Biochemist: The target is a putative exodeoxyribonuclease 8 PDDEXK-like domain-containing protein from Lactobacillaceae.

Target sequence: MLVGNYLHSHFESPAAHEAFLAEHPEIMASTGKTKGQLKKPYQVADAMIDTLEGDPEVMALYQGQKELIVTGQIGGVDWMGKLDCFADNHKYFADLKTTQDIYKRMWVDDNRSWGSFIEAYRYPLQMAVYQELVRQNYGTRSAPLIVAVSKQDPPDHEIVSIPQDLLDYWLNKVIELQPRIEAVKNGEVEPKRCERCEYCRATKRVSKIVSLYDLVS

Starting nanobody, numbered sequentially: QVQLVESGGGLVQAGGSLRLSCAASGYTSSIWLMGWFRQAPGKEREGVAAMVVEIGVTLYADSVKGRFTISRDKGKNTVYLQMDSLKPEDTATYYCAARTGISSRRGIVQWGQGTQVTVSS

Predicted starting complex, target first:
């Protein structure tokens, strides 16, 4: 929860990170022998930051407008997304994702097989929605790139692309499922749209994640 | 399964320019990154410039920023290195390289044969 925000504010700007630290004194130990030190999860976050910043390819890719809000309609329903980083050339956007272990195989309910954390959490659906919102806001079909970093010691990292046909598949599924999703929303759940997998789990999908399989081979 | 062929090297006076070309063939749809390394005699091979080919992100070594420009011909899977304001310390064998996967750790790097650039003072 706060660990993800710690990471994102760092890559947003020094000012955003200082504001985050000021708003969240609880990330520091307040008593005992470790008073004034970061709590362990945030020490891990610092190691993840160091890992990402040590890769010139990551730093070159993570250039552009940070924490950019995009909005639009998909299937006649209002959607909002927040891009971690939208490239100035508008050809791509980057999204930071943390995980325990990038290469650990996880059960993917959609196709009843083993895959990556990306497939298991349906991040291709999130990226498909963001891609469409960007198209509506800026007129470009921007490629989503996931910048993955692990909580391992030391951290691993990867830059992951998602095949366009998989993105198209999930966008069409969102459009098909929209009336049912609207009917469910009213009494039960207030999920963050792109981080809530509950209605992603309502779909029984995955046919092909070819580039994601390169992560586990 | 990716083949890289460099061209454009040669001898040039300091302050001059050269344009290197690298043509890729084979399974080029798998190429994520293409770029140039160089190696002077007795020195380690060092990165010079690279491009993430489908999205146009470029990287440059500090020693060449502002003087060298990497570019791409979309239709031919060819990248170019325009080298301006050449200095004698740019003298080296220049190698084209391609990484066929997005991952720097798991991607397979293919190398060209190298082309000599000599900058005379």
């Amino acid at each position: 929860m706060l660990v993800g925000n710690y990471l994102h504010s760092h890559f947003e700007s020094p000012a955003a990170h200082e504001a985050f630290l000021a708003e969240h004194p609880e990330i520091m130990a307040s008593t005992g022998k470790t008073k004034g030190q970061l709590k362990k999860p945030y020490q891990v976050a610092d190691a993840m930051i160091d890992t990402l910043e040590g890769d010139p390819e990551v730093m070159a890719l993570y250039q552009g407008q940070k924490e950019l809000i995009v909005t639009g309609q998909i299937g006649g329903v209002d959607w909002m997304g927040k891009l971690d980083c939208f490239a100035d050339n508008h050809k791509y956007f980057a999204d930071l994702k943390t995980t325990q272990d990038i290469y650990k195989r996880m059960w993917v309910d959609d196709n009843r097989s083993w895959g990556s954390f990306i497939e298991a959490y349906r991040y291709p659906l999130q990226m498909a929605v963001y891609q469409e919102l960007v198209r509506q806001n800026y007129g470009t079909r921007s490629a989503p790139l996931i910048v993955a970093v692990s909580k391992q010691d030391p951290p691993d990292h990867e830059i992951v692309s998602i095949p366009q046909d998989l993105l198209d598949y999930w966008l069409n599924k969102v459009i098909e499922l929209q009336p049912r999703i609207e009917a469910v929303k009213n009494g039960e759940v207030e999920p963050k749209r792109c981080e809530r997998c509950e209605y992603c789990r309502a779909t029984k999908r995955v046919s092909k994640i070819v580039s994601l399989y390169d992560l586990v081979s | 399964q990716v083949q890289l062929v460099e061209s454009g090297g040669g001898l040039v006076q300091a302050g001059g320019s050269l344009r290197l070309s690298c043509a890729a063939s084979g399974y080029t749809s798998s190429i994520w990154l293409m770029g140039w390394f160089r190696q002077a005699p007795g020195k380690e091979r060092e990165g010079v410039a690279a491009m993430v080919v489908e999205i146009g992100v470029t990287l440059y070594a500090d020693s060449v920023k502002g003087r060298f420009t990497i570019s791409r011909d979309k239709g031919k899977n060819t990248v170019y290195l325009q080298m301006d304001s050449l200095k004698p310390e740019d003298t080296a064998t220049y190698y084209c390289a391609a990484r066929t996967g997005i991952s720097s750790r798991r991607g397979i790097v293919q190398w060209g044969q190298g082309t000599q650039v000599t900058v005379s003072s």

Structural biologist: Every structure and binding outcome here is computed, not measured.

Biochemist: Is predicted binding enhanced by L59Q?

Structural biologist: No, diminished. Leu59 in the binder's CDR2 rests against the target's helical Pro56, Glu57 and Ala60. The variant has no reliable pose, but polar glutamine probably suits this partly hydrophobic patch less well.

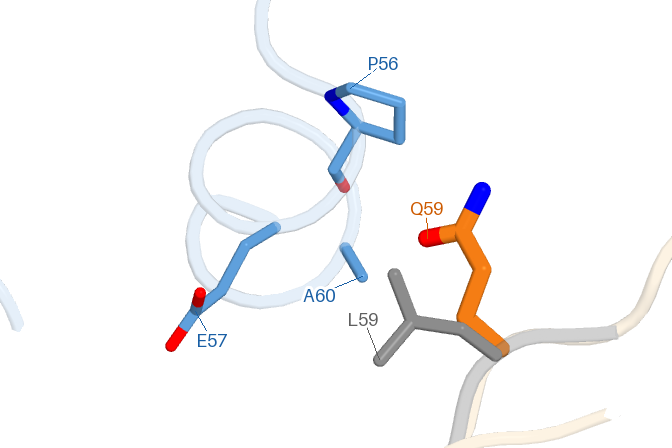
L59Q overlaid on the earlier pose near target Pro56, Glu57 and Ala60, with the old side chain gray, the new orange and target residues blue. Each close-up shows one of several predicted models, with close polar atoms joined by dashes; the description keeps to bonds found in a majority of the models.

Biochemist: Is the I55P variant predicted to bind less well than the starting design?

Structural biologist: Yes, less well. Ile55 in CDR2 touches target Leu61 and Tyr92, and its backbone hydrogen-bonds to target Asn89. The variant's placement is uncertain; proline may distort the loop and offers less packing surface.

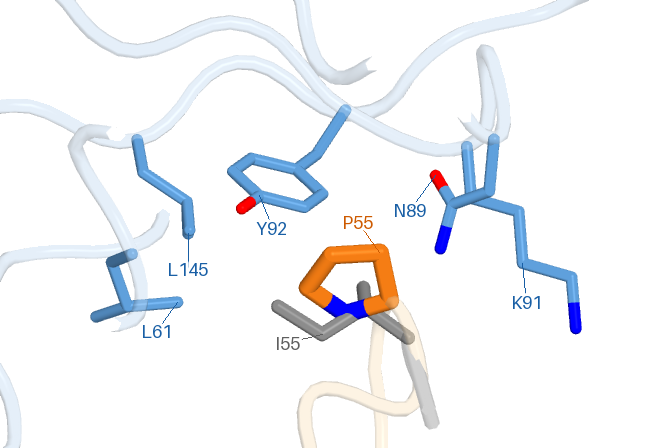
I55P overlaid on the earlier pose near target Leu61, Asn89 and Tyr92.

Biochemist: Would switching to R106Y improve our hit?

Structural biologist: No, a predicted setback. Arg106 in CDR3 lies against target Tyr103. Tyrosine yields no dependable model, so the cause is unclear.

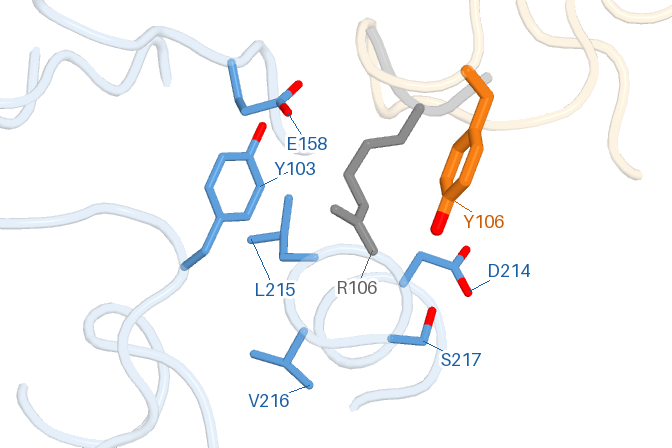
R106Y overlaid on the earlier pose near target Tyr103 and Glu158.

Biochemist: Does R105L enhance binding?

Structural biologist: No, predicted binding falls. Arg105 in CDR3 forms a salt bridge with Asp156 on a target strand. The variant is not confidently placed, but leucine cannot supply that charge.

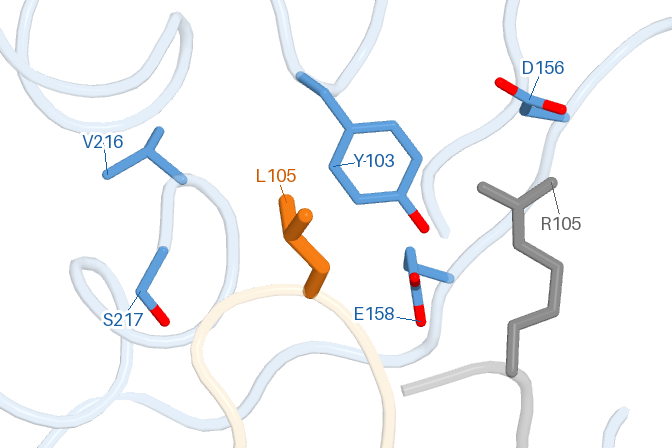
R105L overlaid on the earlier pose near target Asp156 and Glu158.

Biochemist: Does I102D bind less well?

Structural biologist: Yes, according to the prediction. Ile102 in CDR3 grazes target Ile159, Val160 and Ser161. No trustworthy pose emerges with aspartate, whose charge plausibly suits this largely nonpolar stretch poorly.

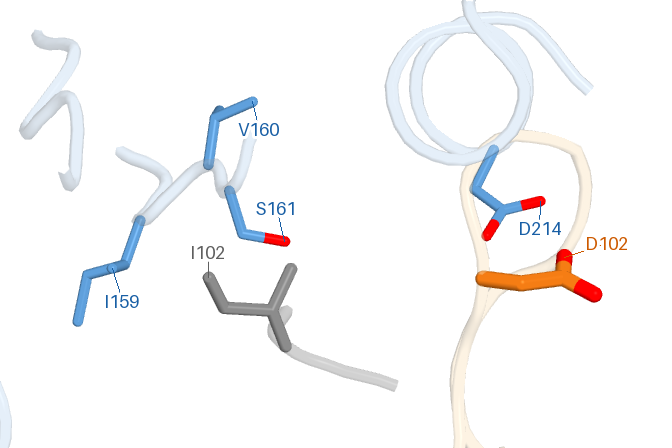
I102D overlaid on the earlier pose near target Ile159, Val160 and Ser161.

Biochemist: Would V52F improve on the starting design?

Structural biologist: Yes, a predicted improvement. Val52 in CDR2 hardly reaches target Glu57, whereas phenylalanine packs against both Glu57 and Leu61. Binder Trp32 loses its hydrogen bond to that glutamate, but filling the space seems to outweigh this. V52F carries forward.

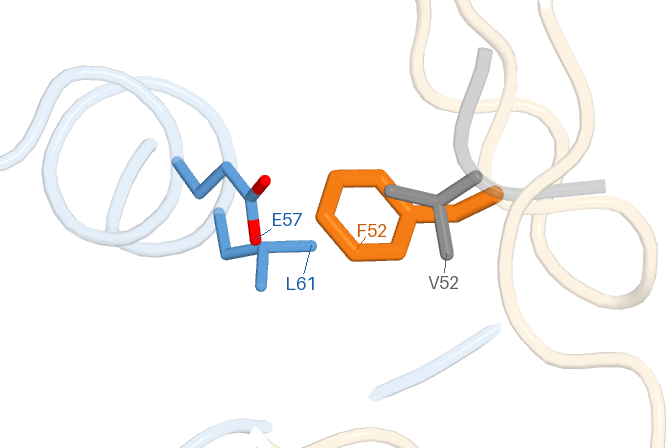
V52F beside target Glu57 and Leu61.

Biochemist: Is binding enhanced by adding G101Y?

Structural biologist: No, it is predicted to drop sharply. Gly101 in CDR3 has no consistent target contact, and the variant has no reliable pose. Perhaps the loop needs glycine's flexibility or small size.

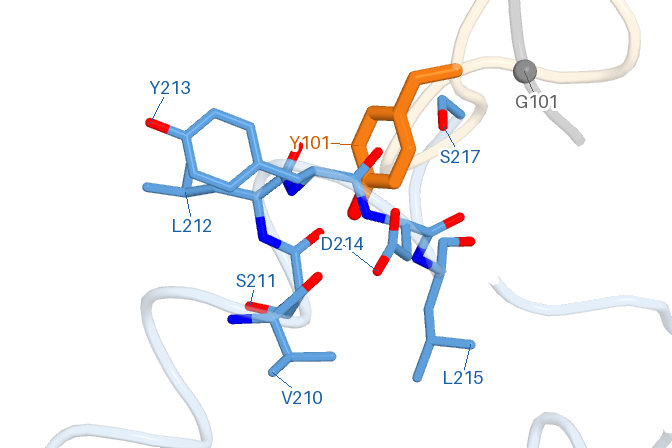
G101Y overlaid on the earlier pose near target Leu212, Tyr213 and Asp214.

Biochemist: Does R99Y bind less well than the best design so far?

Structural biologist: Yes, far less well in the prediction. Arg99 in CDR3 makes a salt bridge with target Glu57. The variant's position is unresolved, but losing that charge pair is a likely cause.

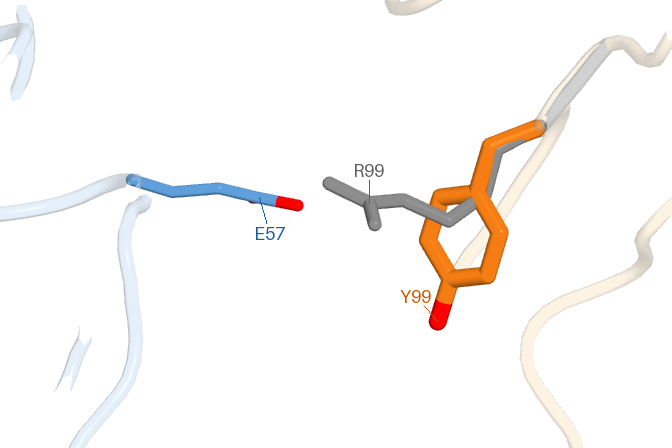
R99Y overlaid on the earlier pose near target Glu57.

Biochemist: Would taking up G56E improve our hit?

Structural biologist: Yes, the prediction improves. Gly56 in CDR2 has no stable contact, while glutamate lies against Lys91 in a target loop. Their opposite charges may help, although no salt bridge appears in this model. Binder Ile102 stops packing against target Ser161. G56E stays.

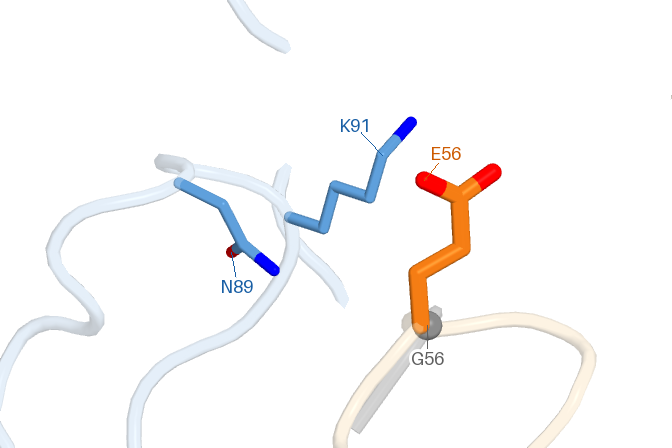
G56E beside target Asn89 and Lys91.

Biochemist: Does I55F enhance binding?

Structural biologist: Yes, predicted binding is enhanced. Phenylalanine keeps isoleucine's backbone hydrogen bond to target Asn89 and its contact with Tyr92, and also reaches Ala143 and Leu145 on a target strand. The wider hydrophobic coverage probably explains the gain, even as binder Glu56 loses contact with target Lys91. I55F is kept.

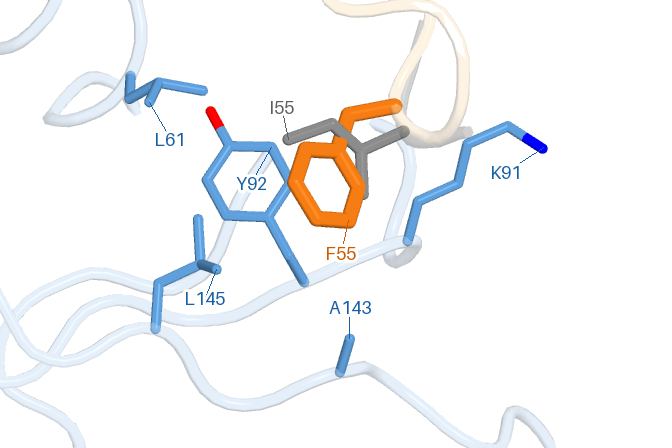
I55F beside target Tyr92, Ala143 and Leu145.

Biochemist: Does I102Q bind less well than the best design so far?

Structural biologist: Yes, it is modelled as weaker. Binder Ile102 now shares a backbone hydrogen bond with target Ser161, whereas glutamine only brushes Ile159, Val160 and Ser161. Together with the aspartate step, this suggests that a hydrophobic side chain seats the loop better.

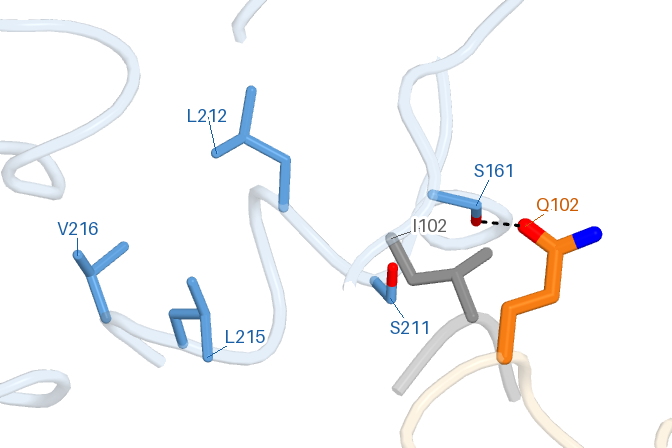
I102Q near target Ser161, Leu215 and Val216.

Biochemist: Would moving to S104K be an improvement?

Structural biologist: Yes, a predicted improvement. Ser104 in CDR3 touches target Ile159 and hydrogen-bonds to its backbone. Lysine gives that up for a salt bridge with target Asp55 and packing against Glu57. A long, positive side chain appears to suit this acidic patch, and S104K carries forward.

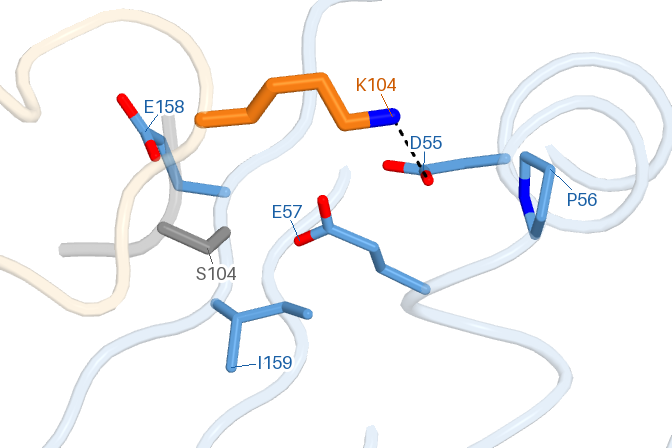
S104K beside target Asp55, Glu57 and Ile159.

Biochemist: Is binding enhanced by L33I?

Structural biologist: No, the prediction is essentially unaltered. Leu33 in CDR1 skims target Glu57, and isoleucine packs against it. Binder Glu56 gains a salt bridge with target Lys91, while binder Trp32 and Ile102 trade some contacts for others. The shifts seem to cancel, and Leu33 stays.

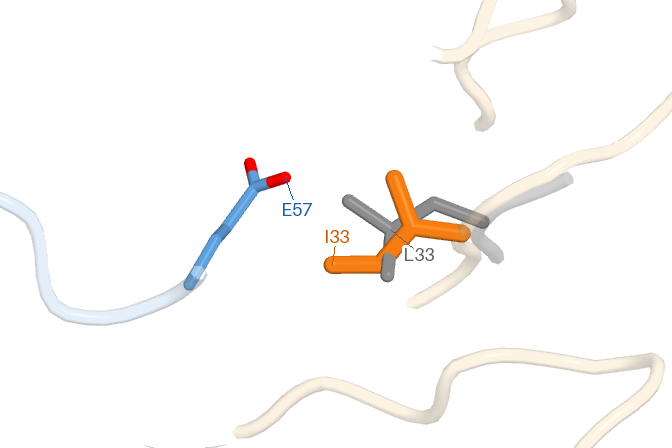
L33I beside target Glu57.

Biochemist: Does L59E bind less well than the best design so far?

Structural biologist: Yes, it is predicted to be much weaker. Glutamate scarcely touches target Pro56, Glu57 and Ala60, where leucine sits snugly, and binder Trp32 and Ile102 lose some packing too. As with glutamine, polarity probably hurts, and target Glu57 may also repel the new charge.

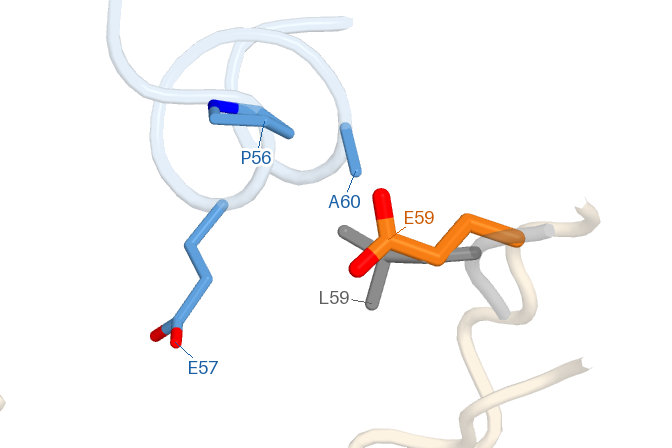
L59E beside target Pro56, Glu57 and Ala60.

Biochemist: Would switching to K104G improve our hit?

Structural biologist: No, a large predicted setback. Glycine loses lysine's contacts with target Asp55 and Glu57 and only grazes Glu158 and Ile159. Binder Arg105 picks up target His157 but releases Tyr103, and binder Ile102 leaves target Leu145. The lost charge and a looser loop may both contribute.

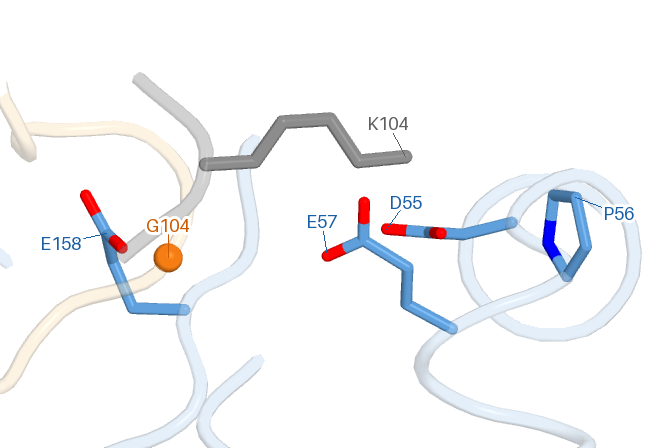
K104G near target Asp55, Glu57 and Glu158.

Biochemist: Does K104P enhance binding?

Structural biologist: No, it is computed to diminish it. Proline remains near target Asp55 and Glu57 but makes little contact and no salt bridge. That again points to the value of lysine's reach and charge.

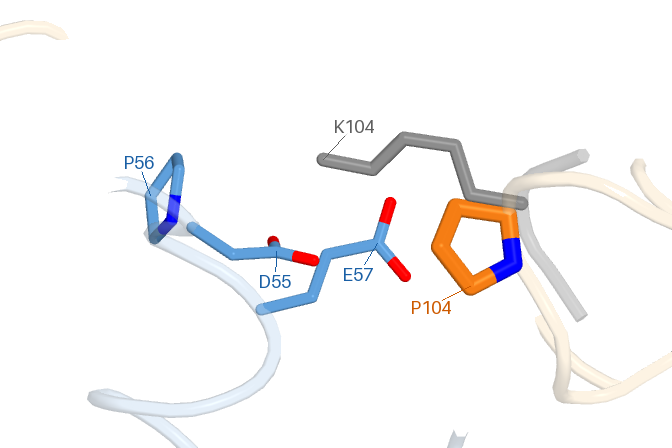
K104P beside target Asp55, Pro56 and Glu57.

Biochemist: Does L33H bind less well than the best design so far?

Structural biologist: Yes, far less well by prediction. Histidine gains a hydrogen bond to target Glu57, and binder Glu56 pairs with target Lys91. However, binder Lys104 loses its packing against Glu57, and binder Ile102 leaves target Leu145 and Ile159. Unlike isoleucine, the polar ring may unsettle CDR3 more than the new bonds can repay.

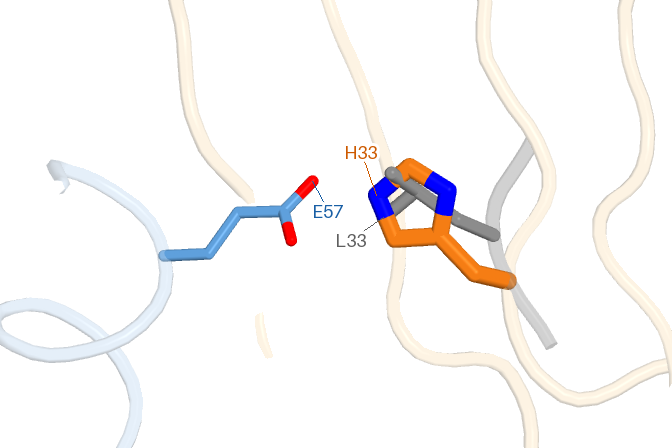
L33H beside target Glu57.

Biochemist: Would adopting R106N improve our hit?

Structural biologist: No, the prediction calls it a lateral change. Binder Arg106 now only brushes target Tyr103, Glu158, Tyr213 and Val216, and asparagine likewise grazes Tyr103 and Val216. Binder Glu56 gains a salt bridge with target Lys91, without net benefit. Arginine stays, though its charge seems dispensable in this design.

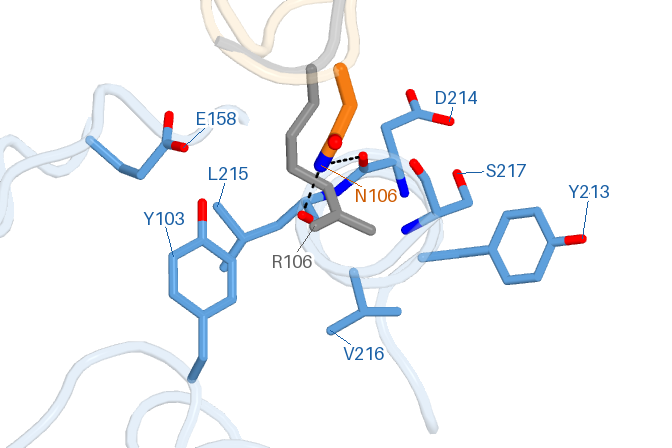
R106N near target Tyr103 and Val216.

Biochemist: Which design comes out best overall?

Structural biologist: V52F/I55F/G56E/S104K, which is predicted to bind far better than the starting design, with a confidently modelled interface.

Its sequence: QVQLVESGGGLVQAGGSLRLSCAASGYTSSIWLMGWFRQAPGKEREGVAAMFVEFEVTLYADSVKGRFTISRDKGKNTVYLQMDSLKPEDTATYYCAARTGISKRRGIVQWGQGTQVTVSS

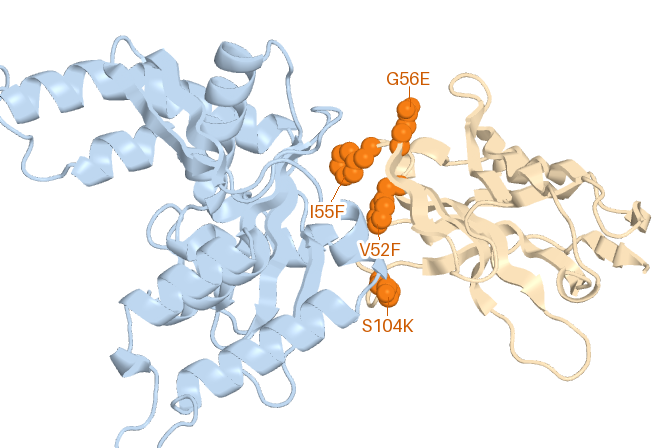
The final complex, with the target pale blue, the binder pale orange and the side chains changed by V52F/I55F/G56E/S104K as orange spheres.

Biochemist: What does this target want from a binder?

Structural biologist: The predictions favor hydrophobic packing from CDR2 and positive charge from CDR3. Binder Phe52, Val57 and Leu59 cover the target helix from Pro56 to Leu61, while Phe55 spans target Tyr92, Ala143 and Leu145. Aromatic rings are favored at binder positions 52 and 55. Glutamate at binder position 56 also helps, though its contact with target Lys91 comes and goes.

In CDR3, Arg99 pairs with target Glu57, Lys104 with Asp55, and Arg105 with Asp156 and Glu158. Binder Ser103 also hydrogen-bonds to Glu158, and binder Ile102 supplies hydrophobic contact with target Leu145, Ile159 and Val160.

On the binder, the predictions argue against polar or acidic residues at 59 and 102, removing the positive charge at 99, 104 or 105, proline at 55, tyrosine at 101 or 106, and histidine at 33. An extra hydrogen bond or salt bridge does not ensure better predicted binding when packing is lost elsewhere.